The starting design is an antibody Fv that sits across a largely acidic face of a Toprim domain-containing protein from Bacillales.

Target sequence: MEFRRVLIVEGASDRQRLQKVLAEQVEIICTNGTVSPYRIEEMLMPYEDCELFVFFDADESGEKIRTLFKRAYPEAIHLYTERVYKQVETTPYRVLASILLAENFEIHPEFLL

Starting design: VH: QVQLQESGPGLVKPSETLSLTCTVSGFTVGRRRLHWVRQAPGKGLEWLGVIVPYGRTNYNTPFTSRLTISVDTSKNQFSLKLSSVTAADTAVYYCARRRGGYIYHWGQGTLVTVSS VL: EIVLTQSPDFQSVTPKEKVTITCRASQSVWYLLHWYQQKPDQSPKLLIKHIKTLLSGIPSRFSGSGSGTDFTLTINSLEAEDAATYYCQQSSGGTWTFGQGTKLEIK

Co-folded model of the target and the binder:
Amino acid sequence: MEFRRVLIVEGASDRQRLQKVLAEQVEIICTNGTVSPYRIEEMLMPYEDCELFVFFDADESGEKIRTLFKRAYPEAIHLYTERVYKQVETTPYRVLASILLAENFEIHPEFLL
Amino acid sequence: QVQLQESGPGLVKPSETLSLTCTVSGFTVGRRRLHWVRQAPGKGLEWLGVIVPYGRTNYNTPFTSRLTISVDTSKNQFSLKLSSVTAADTAVYYCARRRGGYIYHWGQGTLVTVSS
Amino acid sequence: EIVLTQSPDFQSVTPKEKVTITCRASQSVWYLLHWYQQKPDQSPKLLIKHIKTLLSGIPSRFSGSGSGTDFTLTINSLEAEDAATYYCQQSSGGTWTFGQGTKLEIK
Repeated sequence: MEFRRVLIVEGASDRQRLQKVLAEQVEIICTNGTVSPYRIEEMLMPYEDCELFVFFDADESGEKIRTLFKRAYPEAIHLYTERVYKQVETTPYRVLASILLAENFEIHPEFLL
Repeated sequence: QVQLQESGPGLVKPSETLSLTCTVSGFTVGRRRLHWVRQAPGKGLEWLGVIVPYGRTNYNTPFTSRLTISVDTSKNQFSLKLSSVTAADTAVYYCARRRGGYIYHWGQGTLVTVSS
Repeated sequence: EIVLTQSPDFQSVTPKEKVTITCRASQSVWYLLHWYQQKPDQSPKLLIKHIKTLLSGIPSRFSGSGSGTDFTLTINSLEAEDAATYYCQQSSGGTWTFGQGTKLEIK
């Protein structure tokens, strides 16, 4: 069995921050800026057999990317940080842990308290 | 090699439930995006719905109250149930596996006639 | 719901001719527009994905074009085996729709 879950984020710093919180192996894919409907399907073709989660920044750039995913992969589960934190990479670890735990991701215990 | 094959009764009486099974090979049903599409005689293709990995479904609006798509992982099959059928439900029914936003793998189709 | 309207519904064509089939969407579908061929008593076959990308094994006489709401399938020198019904399909949003189909017959 390869991957059950795929988490799509904007960049490598987002991936690194989420990796610190996760206590399981999750495939994390970075969009790295420019994204189009065509590009999204190419990027995700190997992972279409997985549960799809998207976690983008709480800003204009993140909302633009979410719109593309809602059209191309409407079944994807959207995770949100709060507007006060703005970005995934600047969201406190405990907040990221709470968001991920709500979707039953395995979380390192030091981030649950 | 990916293959899909529809099976079920060719004749269903009005007001009863149309029930079809798609038997697949070359992949495991529980982790795929699987569709049903139908085609009334002499008419075009009509999308019915999809079941996605881990069991969520999305049905075409006219069918939301009558349609059930489900998976049996132990038999490597997925199925269609359409309740309260009328003559308007007479069609060739295709099961299919999605790839991206389109269908690359289709079953052969099975004709279901709704008649007294 | 996004409605796809094809034109024409039916066309009788001579081999070697250029054939053009149109598909108009009721709202923008971006690049999420695909074309299928269905020969009598057969399942549909994907020809073109994302407006213009030919699938492997599809003859180069087929091409697609368009953007937004107006799309075209072209057969640049019709062969006898191209007699079939052609459908456009959109995958924008949660609900897929097909055009009503265009049937091509050989004269």

Every structure and every effect on binding described here is computed, not measured. Numbering runs sequentially along each chain and follows no antibody scheme. Binder residues are marked heavy or light, and all others belong to the target.

Heavy R32 forms a salt bridge with target D49, while heavy R33 and heavy R98 pair with E75. In CDR-H2, heavy Y54 rests against R4 and E51. The light chain covers a helical patch, where light W30 lies against P37, L68 and R71. Each mutant is built on and compared with the template, the best design so far.

Problem. What happens when heavy G101T adds a side chain in CDR-H3?

Solution. The mutant is predicted to bind more tightly. Glycine only grazes target E41, whereas threonine hydrogen-bonds to it and nestles against A72 and Y73. Its hydroxyl and methyl groups seem to suit this partly polar surface. This mutant becomes the template.

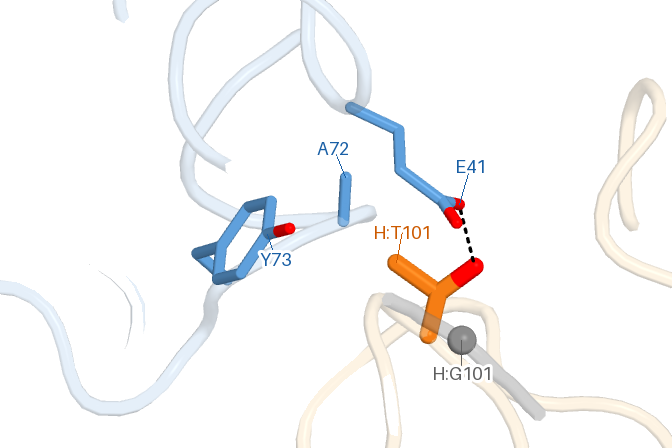
Heavy G101T, with the old side chain in gray, the new one in orange, and target E41, A72 and Y73 in blue. Each close-up shows one of several predicted models, with close polar atoms joined by dashes; the text goes by what most predictions agree on, which may be fewer bonds.

Problem. How do heavy R31Y in CDR-H1 and heavy R98G in CDR-H3 fare together?

Solution. The pair ranks far worse. In the template, heavy R31 forms a salt bridge with E2 and hydrogen-bonds to the F3 backbone, while heavy R98 pairs with E75. The mutant cannot be placed reliably on the target. Lost charge pairing is a plausible cause, but this mutant cannot tell us which substitution matters.

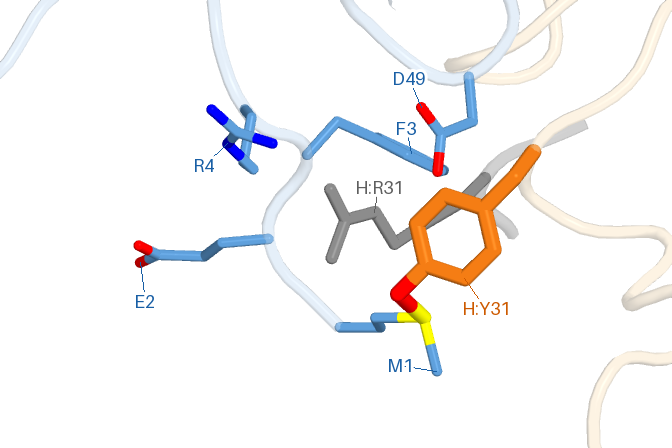
Heavy R31Y beside target M1, E2, F3, R4 and D49.

Problem. Does light W30S in CDR-L1 change anything?

Solution. Predicted binding stays about the same. Tryptophan leans on L68 and R71, while serine only brushes P37 and R71. The large ring apparently contributes less than its contacts suggest. The template keeps tryptophan.

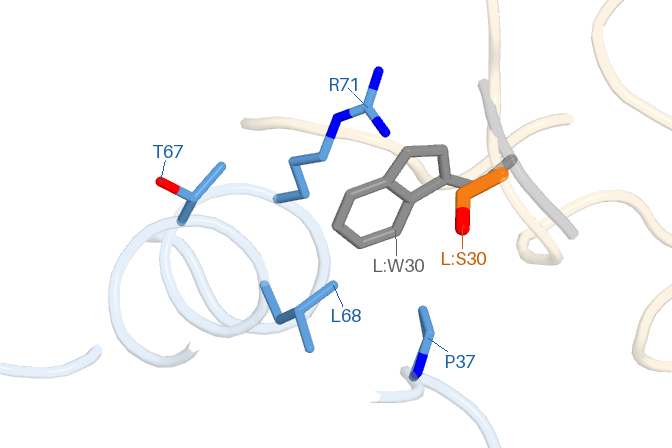
Light W30S near target P37, T67, L68 and R71.

Problem. What follows from heavy R98Y alone?

Solution. Predicted binding is far weaker. The arginine that pairs with E75 is gone, and no dependable bound arrangement emerges. Tyrosine can donate a hydrogen bond but is neutral, which suggests that the positive charge matters here.

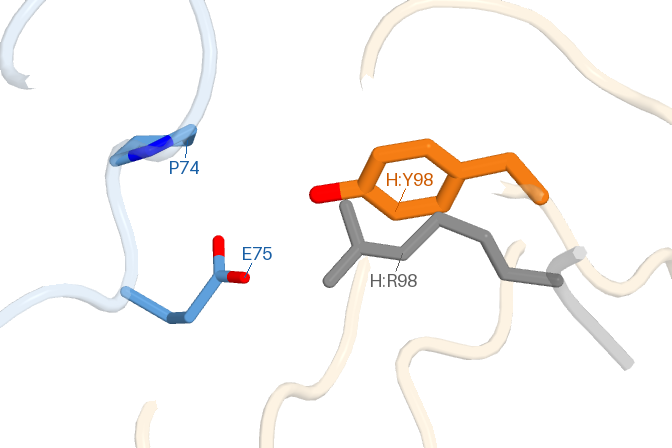
Heavy R98Y with target P74 and E75.

Problem. Where does heavy G100K, in CDR-H3, rank?

Solution. It ranks about level with the template and is not kept. Glycine skims E41, M45 and E48 in the template. Lysine lies along E41 and M45, its backbone hydrogen-bonds to E48, and light Y31 gains contact with E41. These added contacts bring no clear benefit, and the lysine forms no salt bridge despite its acidic neighbours.

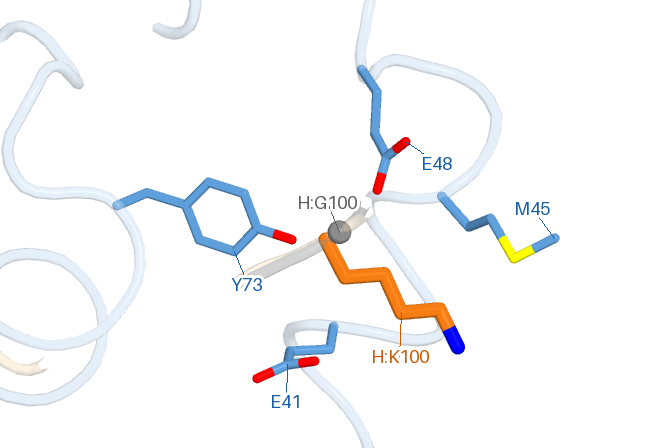
Heavy G100K among target E41, M45, E48 and Y73.

Problem. Suppose CDR-H2 carries heavy Y54R. What should we expect?

Solution. This substitution is predicted to strengthen binding greatly. Tyrosine rests against R4 and E51, whereas arginine lies against F3 and E51 and forms a salt bridge with the latter. That pairing probably outweighs repulsion from nearby target R5. Other contacts shift too: heavy R31 trades its E2 salt bridge for contacts with M1 and the E2 backbone, and heavy T101 loses its hydrogen bond to E41. Heavy Y54R joins the template.

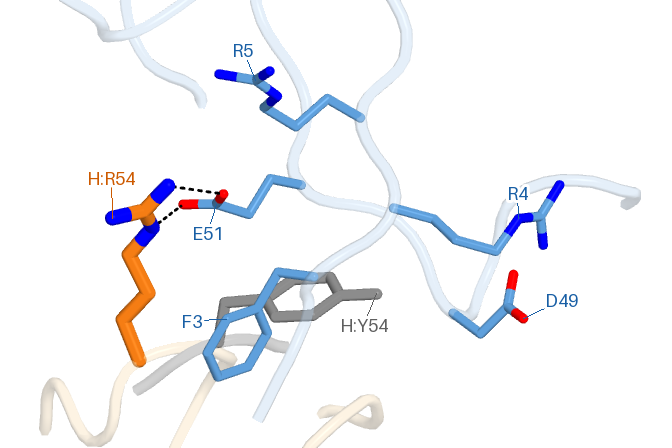
Heavy Y54R beside target F3, R4, R5 and E51.

Problem. What comes of combining heavy R54W with light G93E in CDR-L3?

Solution. The mutant ranks far lower. Tryptophan touches R4 and E51 but cannot form a salt bridge. Light G93 has a backbone-to-backbone hydrogen bond with R71, while glutamate there hardly reaches R71 or P74. Either loss could contribute, and their effects cannot be separated here.

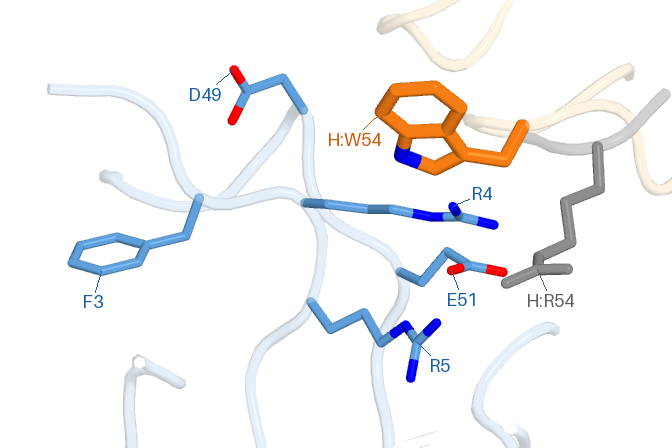
Heavy R54W near target F3, R4, R5 and E51.

Problem. How about heavy R32A in CDR-H1 with light Y31W in CDR-L1?

Solution. The ranking is essentially unchanged. Alanine gives up the arginine's salt bridge with E48 and most of its contact with D49. Tryptophan keeps the tyrosine's contact with P37 and extends to L68 and A72. New salt bridges, including those from heavy R97 to E48 and D49, may compensate for the missing arginine. Neither substitution is carried forward.

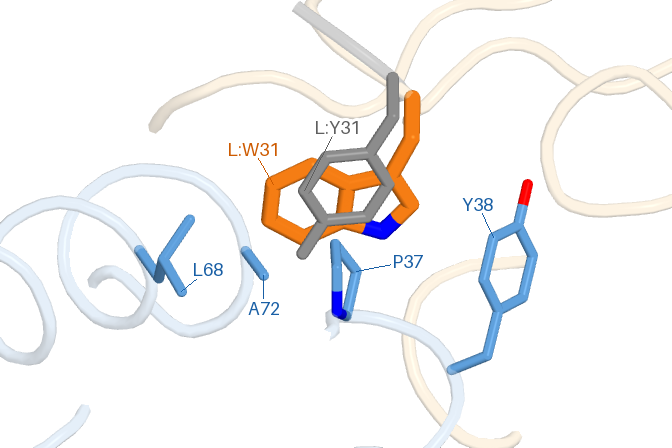
Light Y31W with target P37, Y38, L68 and A72.

Problem. What does light S92V do in CDR-L3?

Solution. It leaves predicted binding much as it is. Serine's hydrogen bond to R71 gives way to valine packing against the same residue, and light S28 also loses its backbone hydrogen bond to R71. These bonds appear dispensable or replaceable. The template stands.

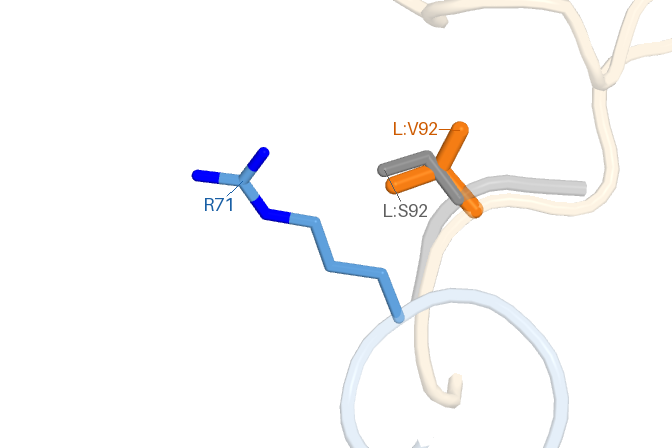
Light S92V beside target R71.

Problem. How does heavy R32A fare by itself?

Solution. It ranks about the same as the template. Alanine again loses the E48 salt bridge and only grazes D49, but heavy R97 pairs with both acids and heavy R99 pairs with E48. These CDR-H3 arginines seem able to stand in. By comparison, light Y31W probably has little effect in the earlier pair. The template retains heavy R32.

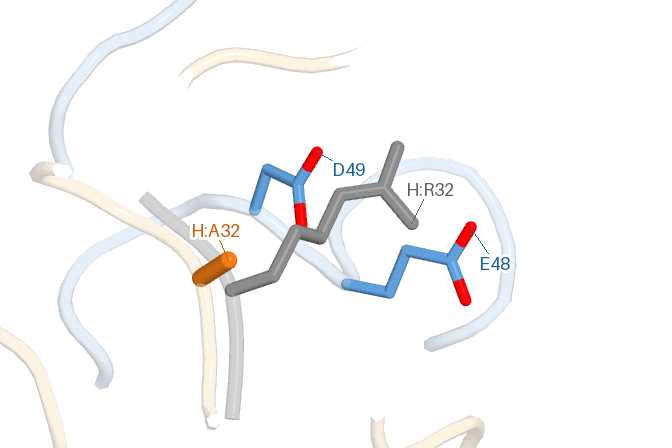
Heavy R32A with target E48 and D49.

Problem. What if CDR-H2 takes both heavy P53M and heavy R56K?

Solution. Predicted binding is stronger. Proline touches only F3, while methionine spreads across F3, D49, C50 and E51. Heavy R56 lies against E75 and hydrogen-bonds to its backbone, whereas lysine merely brushes I77. The broader packing of the flexible methionine is a plausible explanation, although neither substitution is tested alone. Both enter the template.

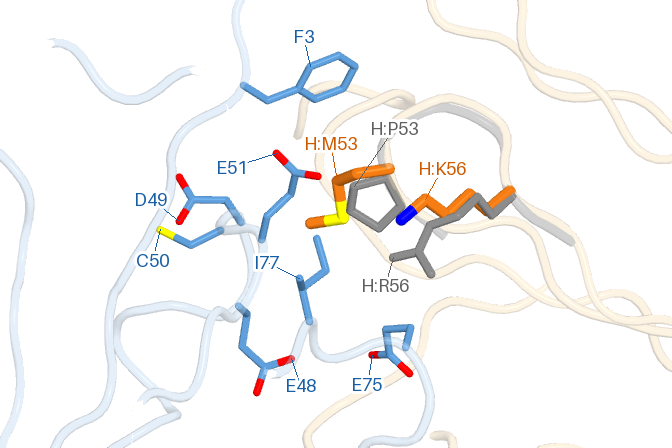
Heavy P53M and heavy R56K among target F3, D49, C50, E51, E75 and I77.

Problem. Where do heavy M53P and light S92F together leave the design?

Solution. It is predicted to bind far more weakly. Methionine's contacts with F3 and D49 through E51 disappear, and proline finds no consistent partner. Phenylalanine settles against R71, which serine only skims in this template, while heavy G100 loses its backbone hydrogen bond to E48. The result fits a useful role for methionine, but phenylalanine may carry its own cost.

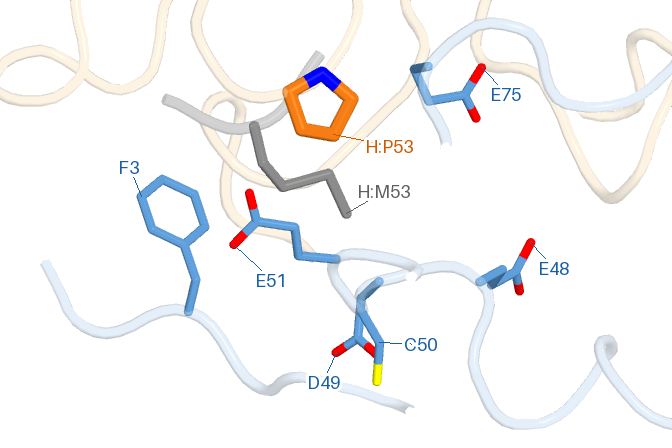
Heavy M53P near target F3, D49, C50 and E51.

Problem. What is the effect of heavy G30M in CDR-H1 with heavy T101W in CDR-H3?

Solution. Together they rank far worse. Methionine rests on F3, which glycine hardly touches. Tryptophan keeps threonine's contacts with A72 and Y73, adds I40 and E41, and hydrogen-bonds to the A72 backbone. However, E48 loses its hydrogen bond from heavy G100 and its packing with heavy R32. The added bulk may disturb how the loops sit, though the contacts do not fully explain so large a drop.

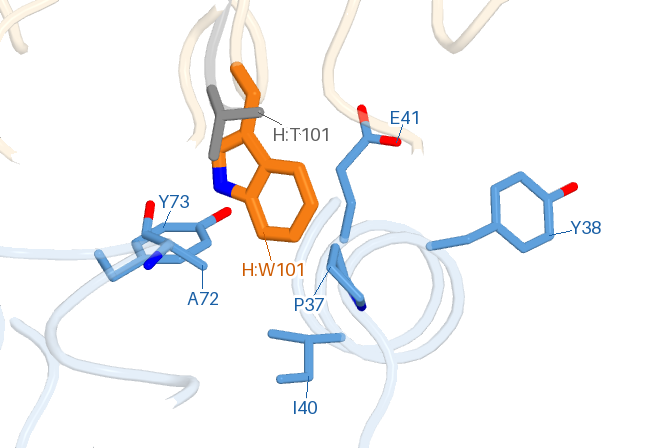
Heavy T101W among target I40, E41, A72 and Y73.

Problem. How does heavy R31H compare with the template?

Solution. It ranks lower. Arginine lies against M1 and hydrogen-bonds to the E2 backbone. Histidine touches M1, F3 and D49 but lacks that bond. Being shorter and mostly uncharged, it may be a poorer match for the target's amino-terminal loop.

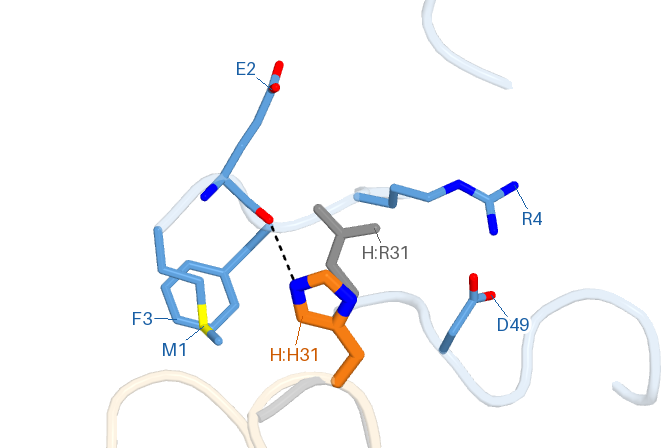
Heavy R31H beside target M1, E2, F3 and D49.

Problem. What does heavy R98Y do on the present template?

Solution. Once again, it is predicted to weaken binding greatly. Tyrosine makes only glancing contact with E75, the salt bridge is lost, and the antibody shifts on the target. Heavy R97 and heavy R99 gain salt bridges with E48, but pairing there apparently cannot replace pairing at E75.

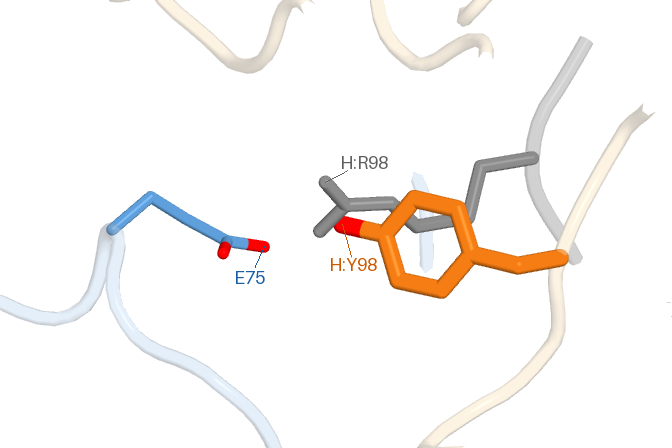
Heavy R98Y next to target E75.

Problem. What happens with heavy R54Y, now that methionine is its neighbour?

Solution. The mutant ranks far lower. Tyrosine preserves the packing against F3 and E51, but offers E51 a neutral hydrogen bond in place of a salt bridge. Heavy R31 also loses its bond to the E2 backbone. With the local packing so similar, charge is the likely difference, in keeping with the other mutants at this position.

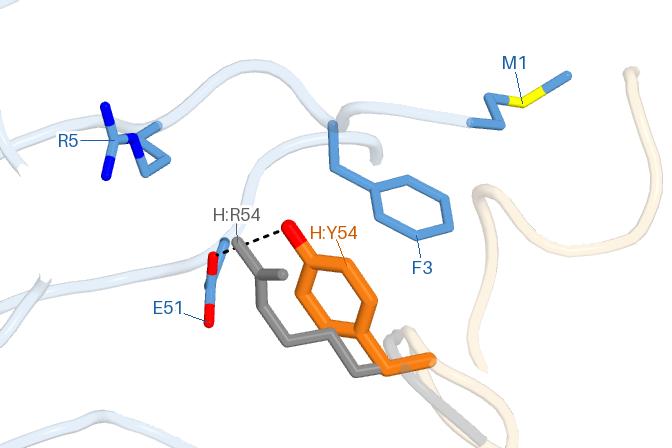
Heavy R54Y with target M1, F3, R5 and E51.

Problem. How does heavy T101W fare when paired with heavy R32K?

Solution. Predicted binding is far weaker. Where arginine rests on E48 and D49, lysine forms salt bridges with both, and tryptophan touches A72 and Y73 as threonine does. Elsewhere, the hydrogen bonds from heavy R33 to the C50 backbone and from the heavy G100 backbone to E48 are lost. Both mutants containing heavy T101W lose the latter bond and fall sharply, which casts suspicion on the bulky ring without isolating it.

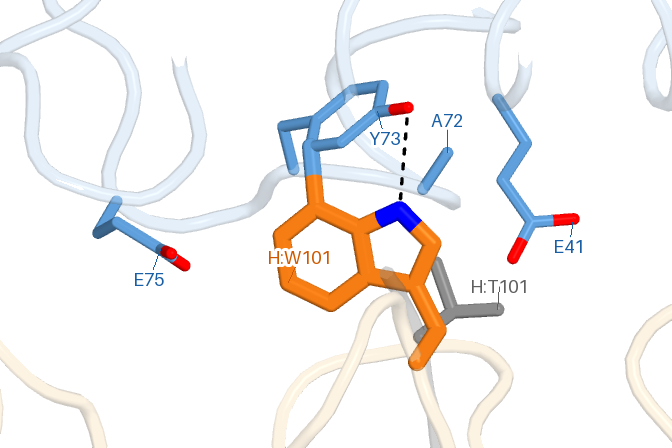
Heavy T101W near target E41, A72, Y73 and E75.

The best design of the series carries heavy P53M, heavy Y54R, heavy R56K and heavy G101T, with the light chain unchanged. It ranks far better than the starting design, and its interface is predicted with confidence.

Best design: VH: QVQLQESGPGLVKPSETLSLTCTVSGFTVGRRRLHWVRQAPGKGLEWLGVIVMRGKTNYNTPFTSRLTISVDTSKNQFSLKLSSVTAADTAVYYCARRRGTYIYHWGQGTLVTVSS VL: EIVLTQSPDFQSVTPKEKVTITCRASQSVWYLLHWYQQKPDQSPKLLIKHIKTLLSGIPSRFSGSGSGTDFTLTINSLEAEDAATYYCQQSSGGTWTFGQGTKLEIK

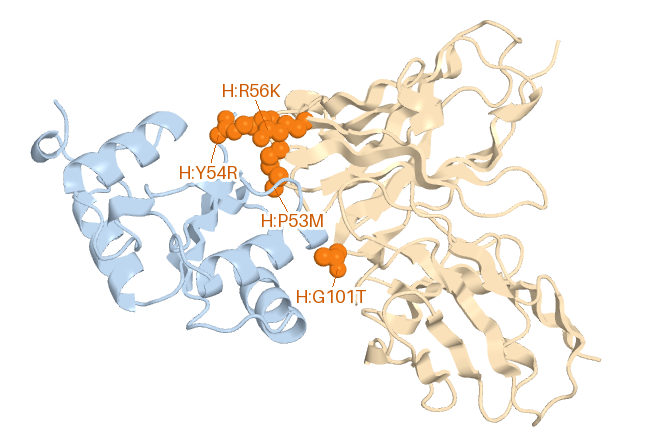
The whole complex, with the target in pale blue, the binder in pale orange, and the side chains that differ from the start as orange spheres.

What does this target want from a binder? The predictions chiefly favor positive charge at particular sites: arginine at heavy 98 for target E75, and arginine at heavy 54 for E51. Heavy R33 also pairs with E75, though no mutant tests it. At heavy 31, arginine is favored over histidine beside M1 and E2. For packing, the predictions favor a compact threonine at heavy 101 against A72 and Y73 and, on evidence from paired substitutions only, methionine at heavy 53 across F3 and D49 through E51.

Heavy 32, heavy 100, light 30 and light 92 each tolerate the single substitution tried, so extra charge or contact is not automatically an advantage. The predictions argue most firmly against replacing the arginines at heavy 54 and heavy 98 with neutral aromatic side chains. More tentatively, they disfavor proline at heavy 53 and a bulky ring at heavy 101.